# Side-chain preferences of a nanobody against a putative zinc ribbon domain-containing protein

A phenylalanine in a loop between two helical stretches is the landmark of this site on the target, a putative zinc ribbon domain-containing protein. The helices mix hydrophobic and charged side chains, and a short strand and further loops complete the surface. All structures and binding outcomes described here are computed predictions, not measurements.

Target sequence: MMKICIACGMPMSQAADFPDGDESKDYCVYCARPDGMMQSYPEKLEGTVAFLMRTQGFDEKAAREVAVRTLAQLPAWKAVRSE

Starting nanobody sequence: QVQLQESGGGLVQPGGSLRLSCAASGFTFGDDDMYWVRQAPEKGLEWVSTIIADSTGTYYKDSVKGRFTVSRDNAKNTLYLQMNSLKPEDAAQYYCAKLAEYFDGPDENTNVFDYRGQGTQVTVSS

Backbone model:
């Protein structure tokens, strides 16, 4: 059974997809900090906004709206919005 | 499975108008935010417009604001882009799209719009 990253939705099918190859994690290498801990919501949100602006040409308001809506559907972040 | 099909492109003179359509199937269209993106030769995809699933929000790239209008008809599973006052710089292959289920990672070449159709060509020349 293939794991799905709780923080970004990426399928994790290879050891390389996990932080330090640790397949017990439920988040992927791209959602980890250098020490292997999962990024915080503010870190993930701001990174996603910047990514959309840089690579896809979104303005900030559109990028932020997309980022908030996309992250809100993922297990790691659902509770953050409800507060 | 997600299917998107664009139509309505063509050749127009500067200042002309076109109305693009996008027929959607294979997903619950009314639950997804939808996007128009475009690609000129030898350039990457460029975001043009966004419409929120419930139609409560529309967003536009600054260079098209006031000239383009995005809309959707959720009963017909169809996305539209009305393009007025077309300029030569608007010439491109236009795609309707929905976001990939994920686009995280350091991959600066990641195609955020993994779900898109074959596109429709818009050409602006005198």

Numbering runs sequentially along each chain and follows no antibody scheme. All mutations are in the binder, and each step is made from, and compared with, the best design so far.

## Tyr35→Ala and Ile52→Pro

Tyr35→Ala with Ile52→Pro is predicted to impair binding. In the starting design, CDR1 Tyr35 rests on target Phe58 and Val66, and CDR2 Ile52 on target Glu65 and Arg69. The variant cannot be placed reliably. Alanine may leave a cavity and proline may distort CDR2, but neither effect is isolated.

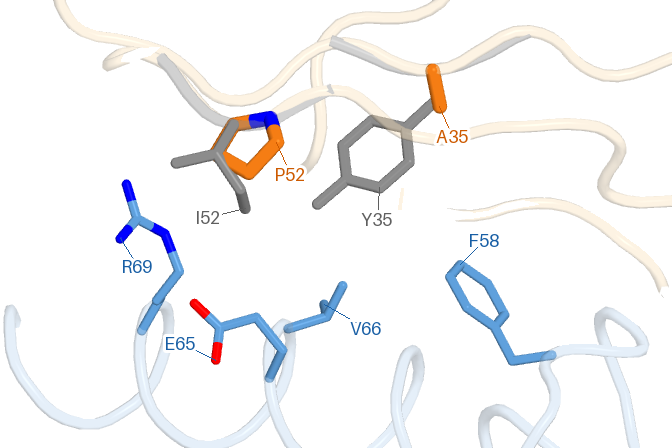
Ile52→Pro and Tyr35→Ala laid onto the earlier pose, with old side chains gray, new ones orange, and target Phe58, Glu65, Val66 and Arg69 blue. Throughout, dashed lines are the polar contacts of just the one model drawn; the discussion ignores those that don't recur across predictions.

## Glu101→Pro and Pro106→Gly

Two CDR3 mutations, Glu101→Pro and Pro106→Gly, are together predicted to be neutral and are not kept. Position 101 loses a faint contact with target Cys8, and glycine only grazes target Tyr30, against which Pro106 lay. Both contacts appear dispensable.

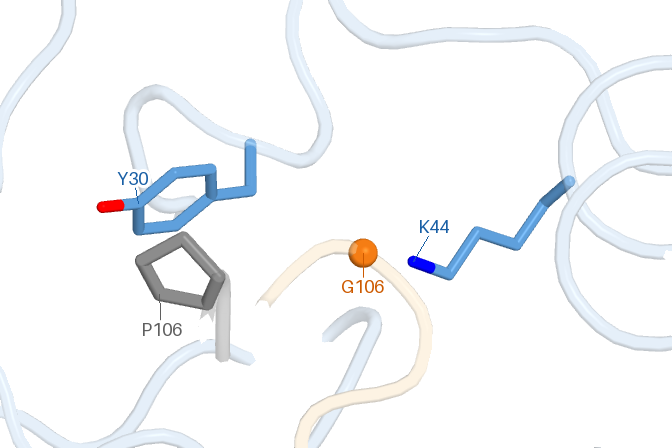
Pro106→Gly near target Tyr30 and Lys44, with the old binder laid onto the new pose.

## Tyr35→Ile and Ala53→Asp

Tyr35→Ile with Ala53→Asp comes out behind in the prediction, again without a dependable pose. Isoleucine may cover target Phe58 and Val66 less well than a ring. CDR2 Ala53 only brushes target Arg69, and what aspartate does there is unresolved.

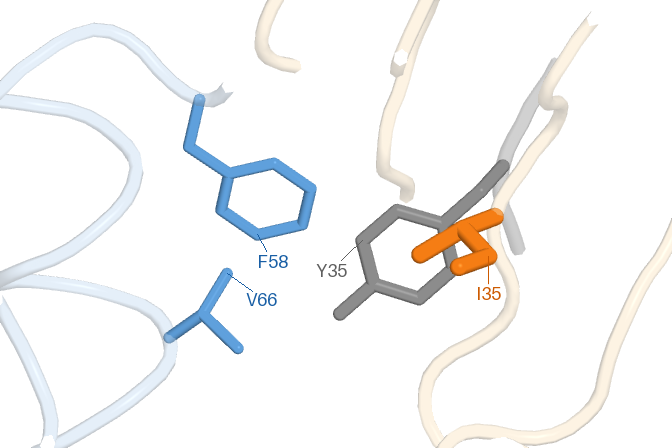
Tyr35→Ile beside target Phe58 and Val66.

## Ile52→His and Tyr59→Lys

Predicted binding is little changed by Ile52→His and Tyr59→Lys in CDR2. Histidine adds hydrogen bonds to target Glu65 and Arg69, while lysine gives up nearly all of tyrosine's packing on target Lys61, Ala62 and Glu65. The backbone hydrogen bond between binder Trp47 and target Gln56 also disappears. Gains and losses may cancel, and the pair is set aside.

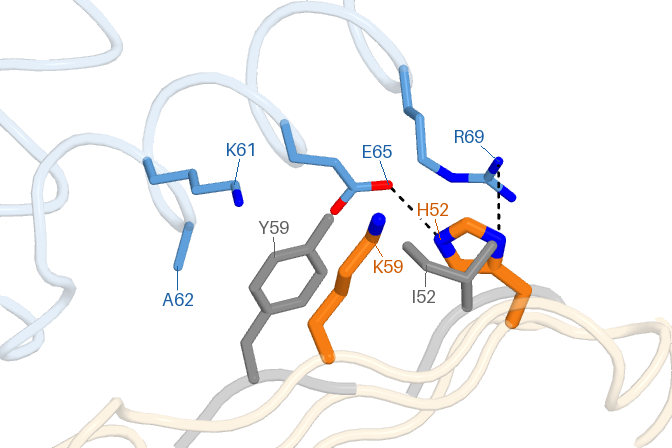
Ile52→His and Tyr59→Lys with target Lys61, Ala62, Glu65 and Arg69.

## Leu99→Ile and Gly105→Glu

Leu99→Ile and Gly105→Glu, in CDR3, come out level in the prediction. Position 99 stays in marginal contact with target Val66. Where glycine skimmed target Tyr30, glutamate hydrogen-bonds to target Thr48 and lies against Phe51. The cost of desolvating a carboxylate may offset these contacts, and the starting design remains the reference.

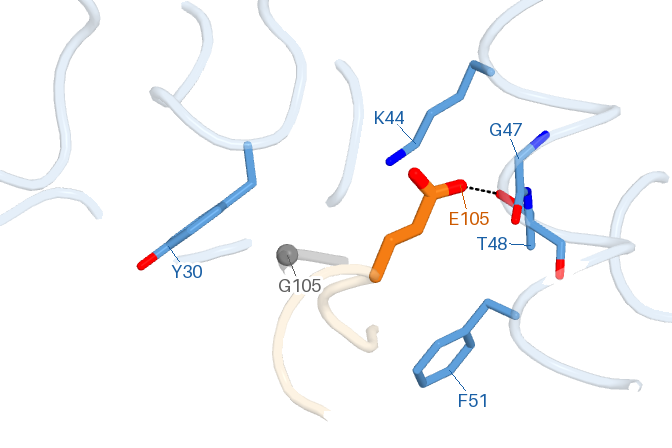
Gly105→Glu among target Tyr30, Thr48 and Phe51.

## Ile52→Phe and Asp104→Asn

Ile52→Phe with Asp104→Asn is predicted to improve binding, and both are carried forward. Phenylalanine packs against target Arg69, though here without isoleucine's contact with Glu65. In CDR3, asparagine retains target Tyr30 and adds Cys8. An aromatic face suits arginine, and a neutral amide may be easier to bury than aspartate, so either could account for the gain.

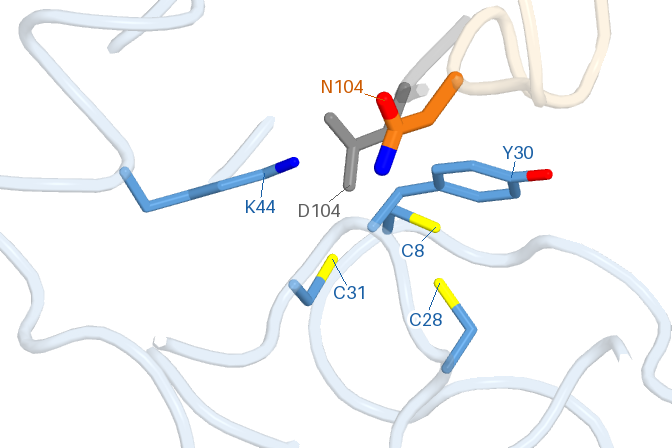
Asp104→Asn near target Cys8, Cys28, Tyr30 and Cys31.

## Tyr102→His and Phe113→Ile

With Tyr102→His and Phe113→Ile in CDR3, the nanobody is less likely to bind, by the model. Tyrosine spans target Gly9, Met10 and Pro11, whereas histidine reaches only Gly9. Phe113 lies against target Gln56 and Phe58, but isoleucine scarcely meets Gln56. Binder Val112 also loses target Leu52. Reduced coverage at either position could explain the loss.

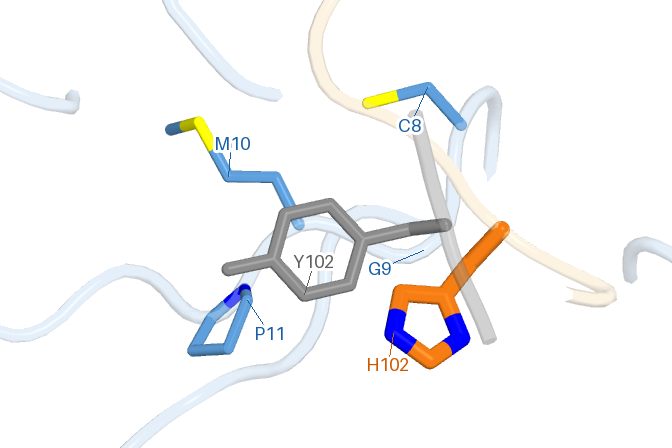
Tyr102→His beside target Cys8, Gly9, Met10 and Pro11.

## Gly57→Thr and Asp114→Ala

The combination of Gly57→Thr in CDR2 and Asp114→Ala in CDR3 is predicted to be beneficial and becomes the best design so far. Neither position touches the target consistently, before or after, so contacts do not explain the result. An effect on loop conformation is possible.

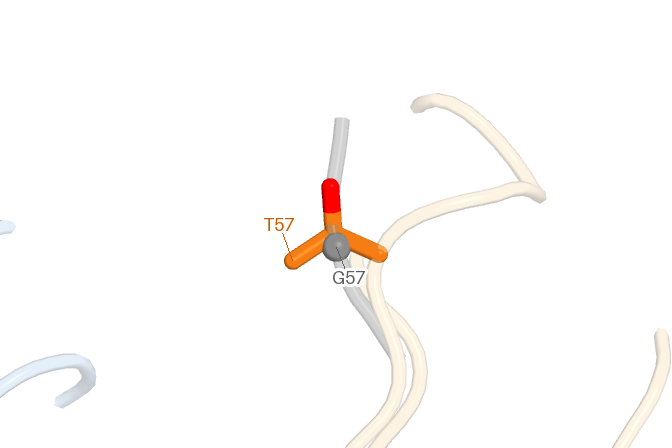
Gly57→Thr, with no target residue close enough to draw.

## Asp107→Trp and Val112→Lys

Asp107→Trp and Val112→Lys, both in CDR3, are predicted to weaken binding greatly. Asp107 forms a salt bridge with target Arg54 and touches Thr55. Tryptophan instead meets target Gly47 and makes a backbone hydrogen bond with Arg54. Valine sits against target Phe51, Leu52 and Gln56, while lysine finds no lasting contact. That largely hydrophobic patch probably disfavors a charge, although the lost salt bridge may contribute.

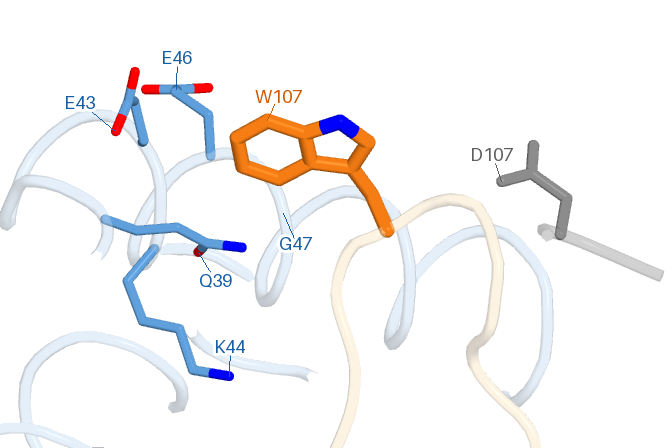
Asp107→Trp near target Glu43, Lys44 and Gly47, with the old binder laid onto the new pose.

## Asp33→Trp and Val112→Gln

The variant carrying Asp33→Trp and Val112→Gln comes out far behind in the prediction. In CDR1, tryptophan trades aspartate's salt bridge with target Arg69 for packing on Phe58 and Val66, and the pose shifts. Glutamine, like lysine, loses valine's contacts with target Phe51, Leu52 and Gln56. Long polar side chains seem unsuited to position 112, though neither is tested alone.

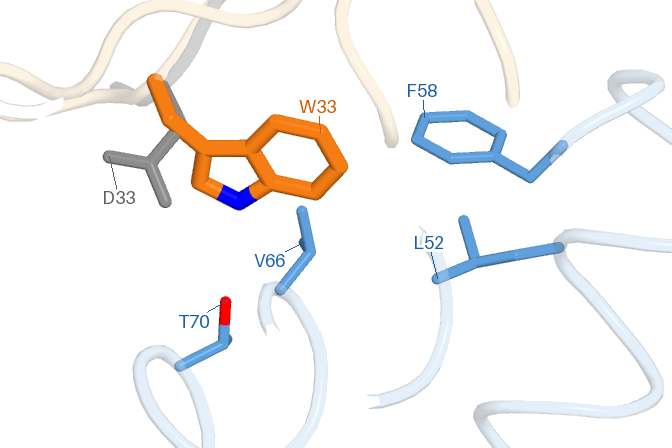
Asp33→Trp near target Leu52, Phe58, Val66 and Thr70, with the old binder laid onto the new pose.

## Phe52→Tyr and Asn104→Arg

Phe52→Tyr with Asn104→Arg is predicted to be neutral and is not retained. Tyrosine keeps a ring on target Arg69 and hydrogen-bonds to Glu65. Arginine exchanges target Cys8 for Met10 and hydrogen-bonds to Tyr30, while the salt bridge to target Arg54 passes from binder Asp107 to Glu108. The new hydrogen bonds may merely replace ones made with water.

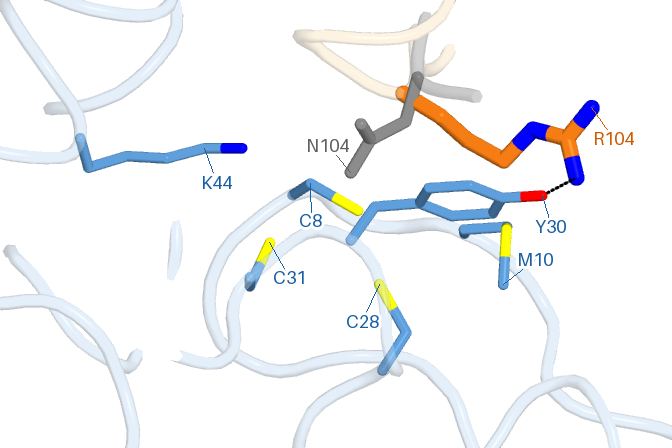
Asn104→Arg among target Cys8, Met10 and Tyr30.

## Tyr102→Arg and Pro106→Asp

Together, Tyr102→Arg and Pro106→Asp are predicted to be deleterious. Arginine hydrogen-bonds to the backbone of target Gly9 but abandons Met10 and Pro11, while aspartate keeps proline's contact with target Tyr30. Binder Asp33 also stops packing on target Arg69. As with histidine at 102, incomplete coverage of the strand is a plausible cause.

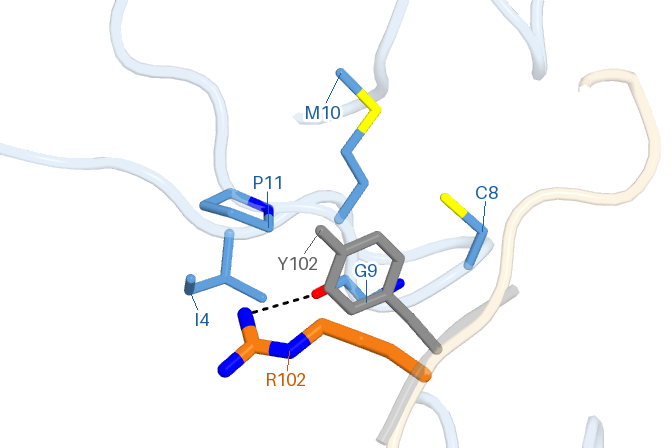
Tyr102→Arg beside target Gly9, Met10 and Pro11.

## Tyr59→Asn and Asn104→Leu

By the model, Tyr59→Asn and Asn104→Leu make the nanobody less likely to bind. Asn59 touches target Ala62 and hydrogen-bonds to Glu65, but lacks the ring's reach to target Lys61. Leucine keeps target Cys8 and leaves Tyr30 for Lys44 and Thr48. Since shedding the ring at 59 was tolerated alongside His52, the departure from Tyr30 may matter too.

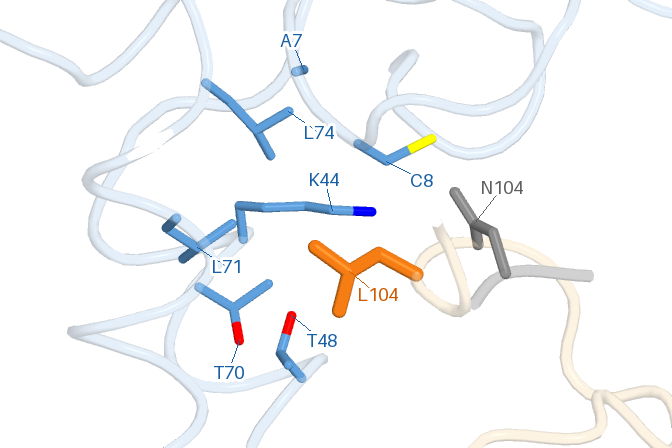
Asn104→Leu among target Cys8, Lys44 and Thr48.

## Phe52→Trp and Glu108→Asn

Phe52→Trp with Glu108→Asn is predicted to strengthen binding, and both are carried forward. The indole keeps phenylalanine's current contacts with target Glu65 and Arg69 and extends to Val66. In CDR3, Asn108 settles on target Tyr30, whereas glutamate had no stable partner. Binder Tyr59 gains a hydrogen bond to target Glu65. Broader packing from either mutation may outweigh the loss of binder Asp107's salt bridge to target Arg54.

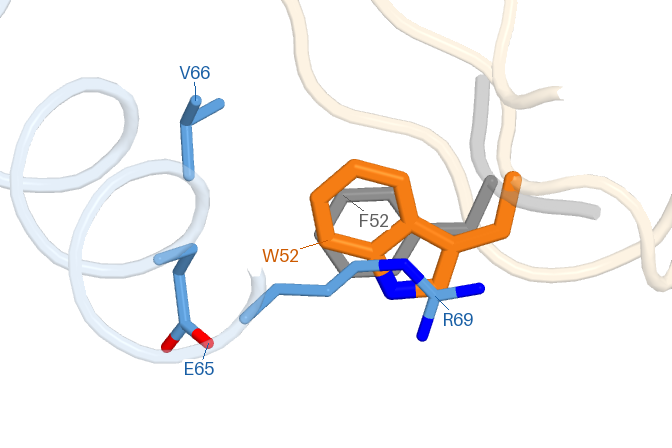
Phe52→Trp beside target Glu65, Val66 and Arg69.

## Tyr102→Trp and Thr110→Ile

Tyr102→Trp and Thr110→Ile leave predicted binding about the same and are not adopted. Tryptophan covers target Gly9, Met10 and Pro11 as tyrosine does, suggesting that another large ring can serve. At CDR3 position 110, the contact moves from target Phe51 to Thr55.

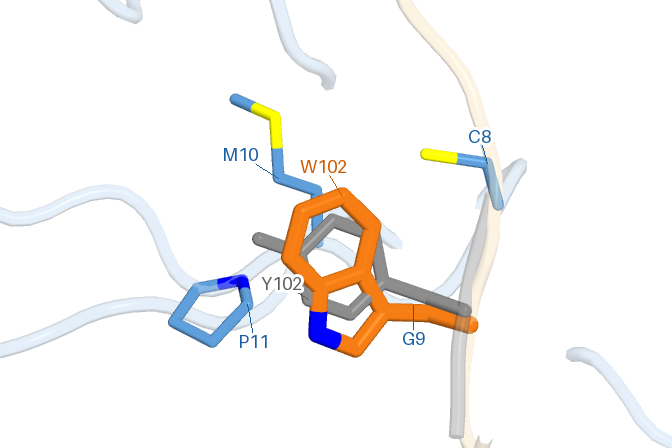
Tyr102→Trp beside target Cys8, Gly9, Met10 and Pro11.

## Tyr102→Phe and Phe113→Asn

Tyr102→Phe with Phe113→Asn is predicted to impair binding severely. Phe102 preserves the strand contacts, but Asn113 no longer holds target Gln56 and Phe58. The binder's framework Lys61 also loses its hydrogen bond to target Gly57 and its salt bridge with target Asp59. The contacts point to the missing ring at 113 as the likelier cause.

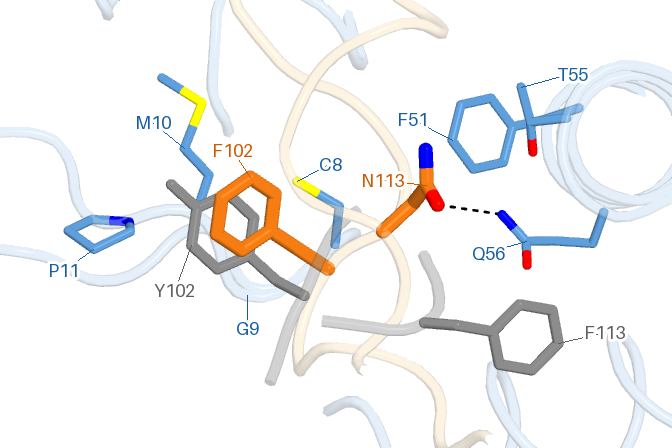
Tyr102→Phe and Phe113→Asn with target Gly9, Met10, Pro11, Phe51 and Gln56.

## Tyr35→Ile and Tyr102→Trp

Combining Tyr35→Ile with Tyr102→Trp is predicted to be strongly deleterious. No trustworthy pose shows what becomes of the tyrosines' contacts with target Phe58, Val66 and the strand. Because Trp102 was tolerated in an earlier pair, and every variant lacking Tyr35 falls behind, suspicion rests mainly on position 35.

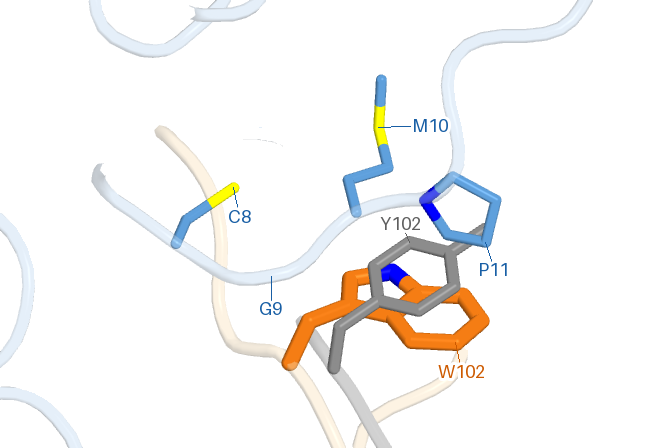
Tyr102→Trp with target Cys8, Gly9, Met10 and Pro11.

## Leu99→Trp and Phe113→Leu

Leu99→Trp with Phe113→Leu comes out far behind in the prediction. Leu99 only grazes target Val66 and Thr70, whereas tryptophan packs on target Leu52 and Val66 and hydrogen-bonds to Thr70. Leu113 keeps target Gln56 but loses Phe58, and binder Trp47, Trp52 and Lys61 also shed contacts. Crowding by the indole, loss of the phenyl ring, or both may be responsible.

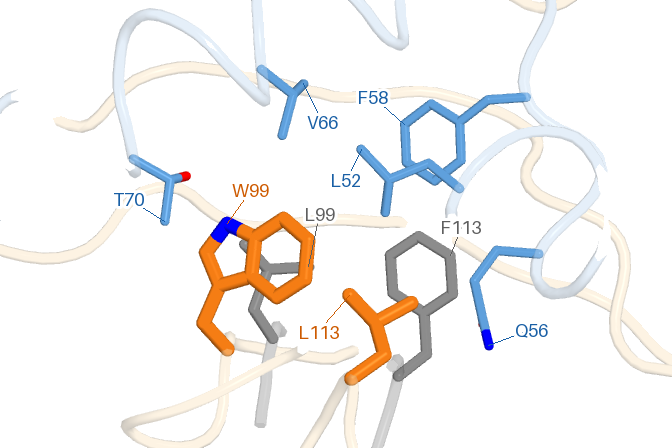
Leu99→Trp and Phe113→Leu among target Leu52, Gln56, Phe58, Val66 and Thr70.

## The design with Ile52→Trp, Gly57→Thr, Asp104→Asn, Glu108→Asn and Asp114→Ala

The best design overall carries these five mutations and comes out far ahead of the starting nanobody in the prediction, with a confidently modelled interface.

Final sequence: QVQLQESGGGLVQPGGSLRLSCAASGFTFGDDDMYWVRQAPEKGLEWVSTIWADSTTTYYKDSVKGRFTVSRDNAKNTLYLQMNSLKPEDAAQYYCAKLAEYFNGPDNNTNVFAYRGQGTQVTVSS

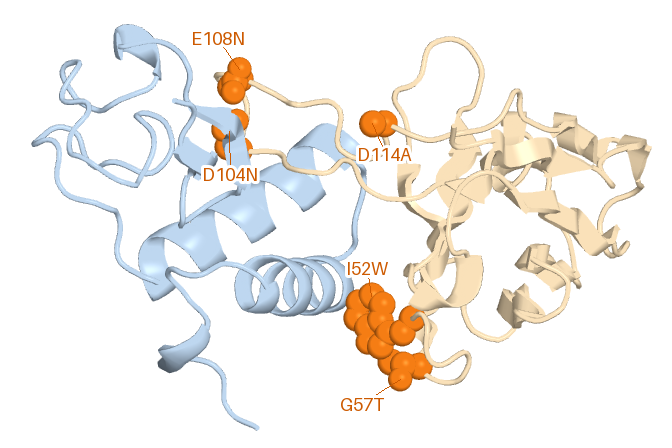
The whole final complex, with the target pale blue, the binder pale orange, and side chains that differ from the start as orange spheres.

The predictions favor a binder that surrounds target Phe58 with aromatic rings, here Tyr35, Phe113 and the unvaried Trp47. Binder Val112 and the unvaried Phe103 supply hydrophobic cover for target Phe51 and Leu52. Target Arg69 is best met by Asp33 and an aromatic residue at 52, with tryptophan in the leading design. The target's Gly9–Pro11 strand appears to prefer a large ring at 102, and its Tyr30 accepts neutral amides at 104 and 108.

Because the mutations come in pairs, these preferences remain inferences. The predictions argue against smaller, non-aromatic residues at binder positions 35 and 113, long polar ones at 112, and any residue at 102 that leaves the strand partly uncovered. They favor preserving this packing over adding hydrogen bonds at its expense.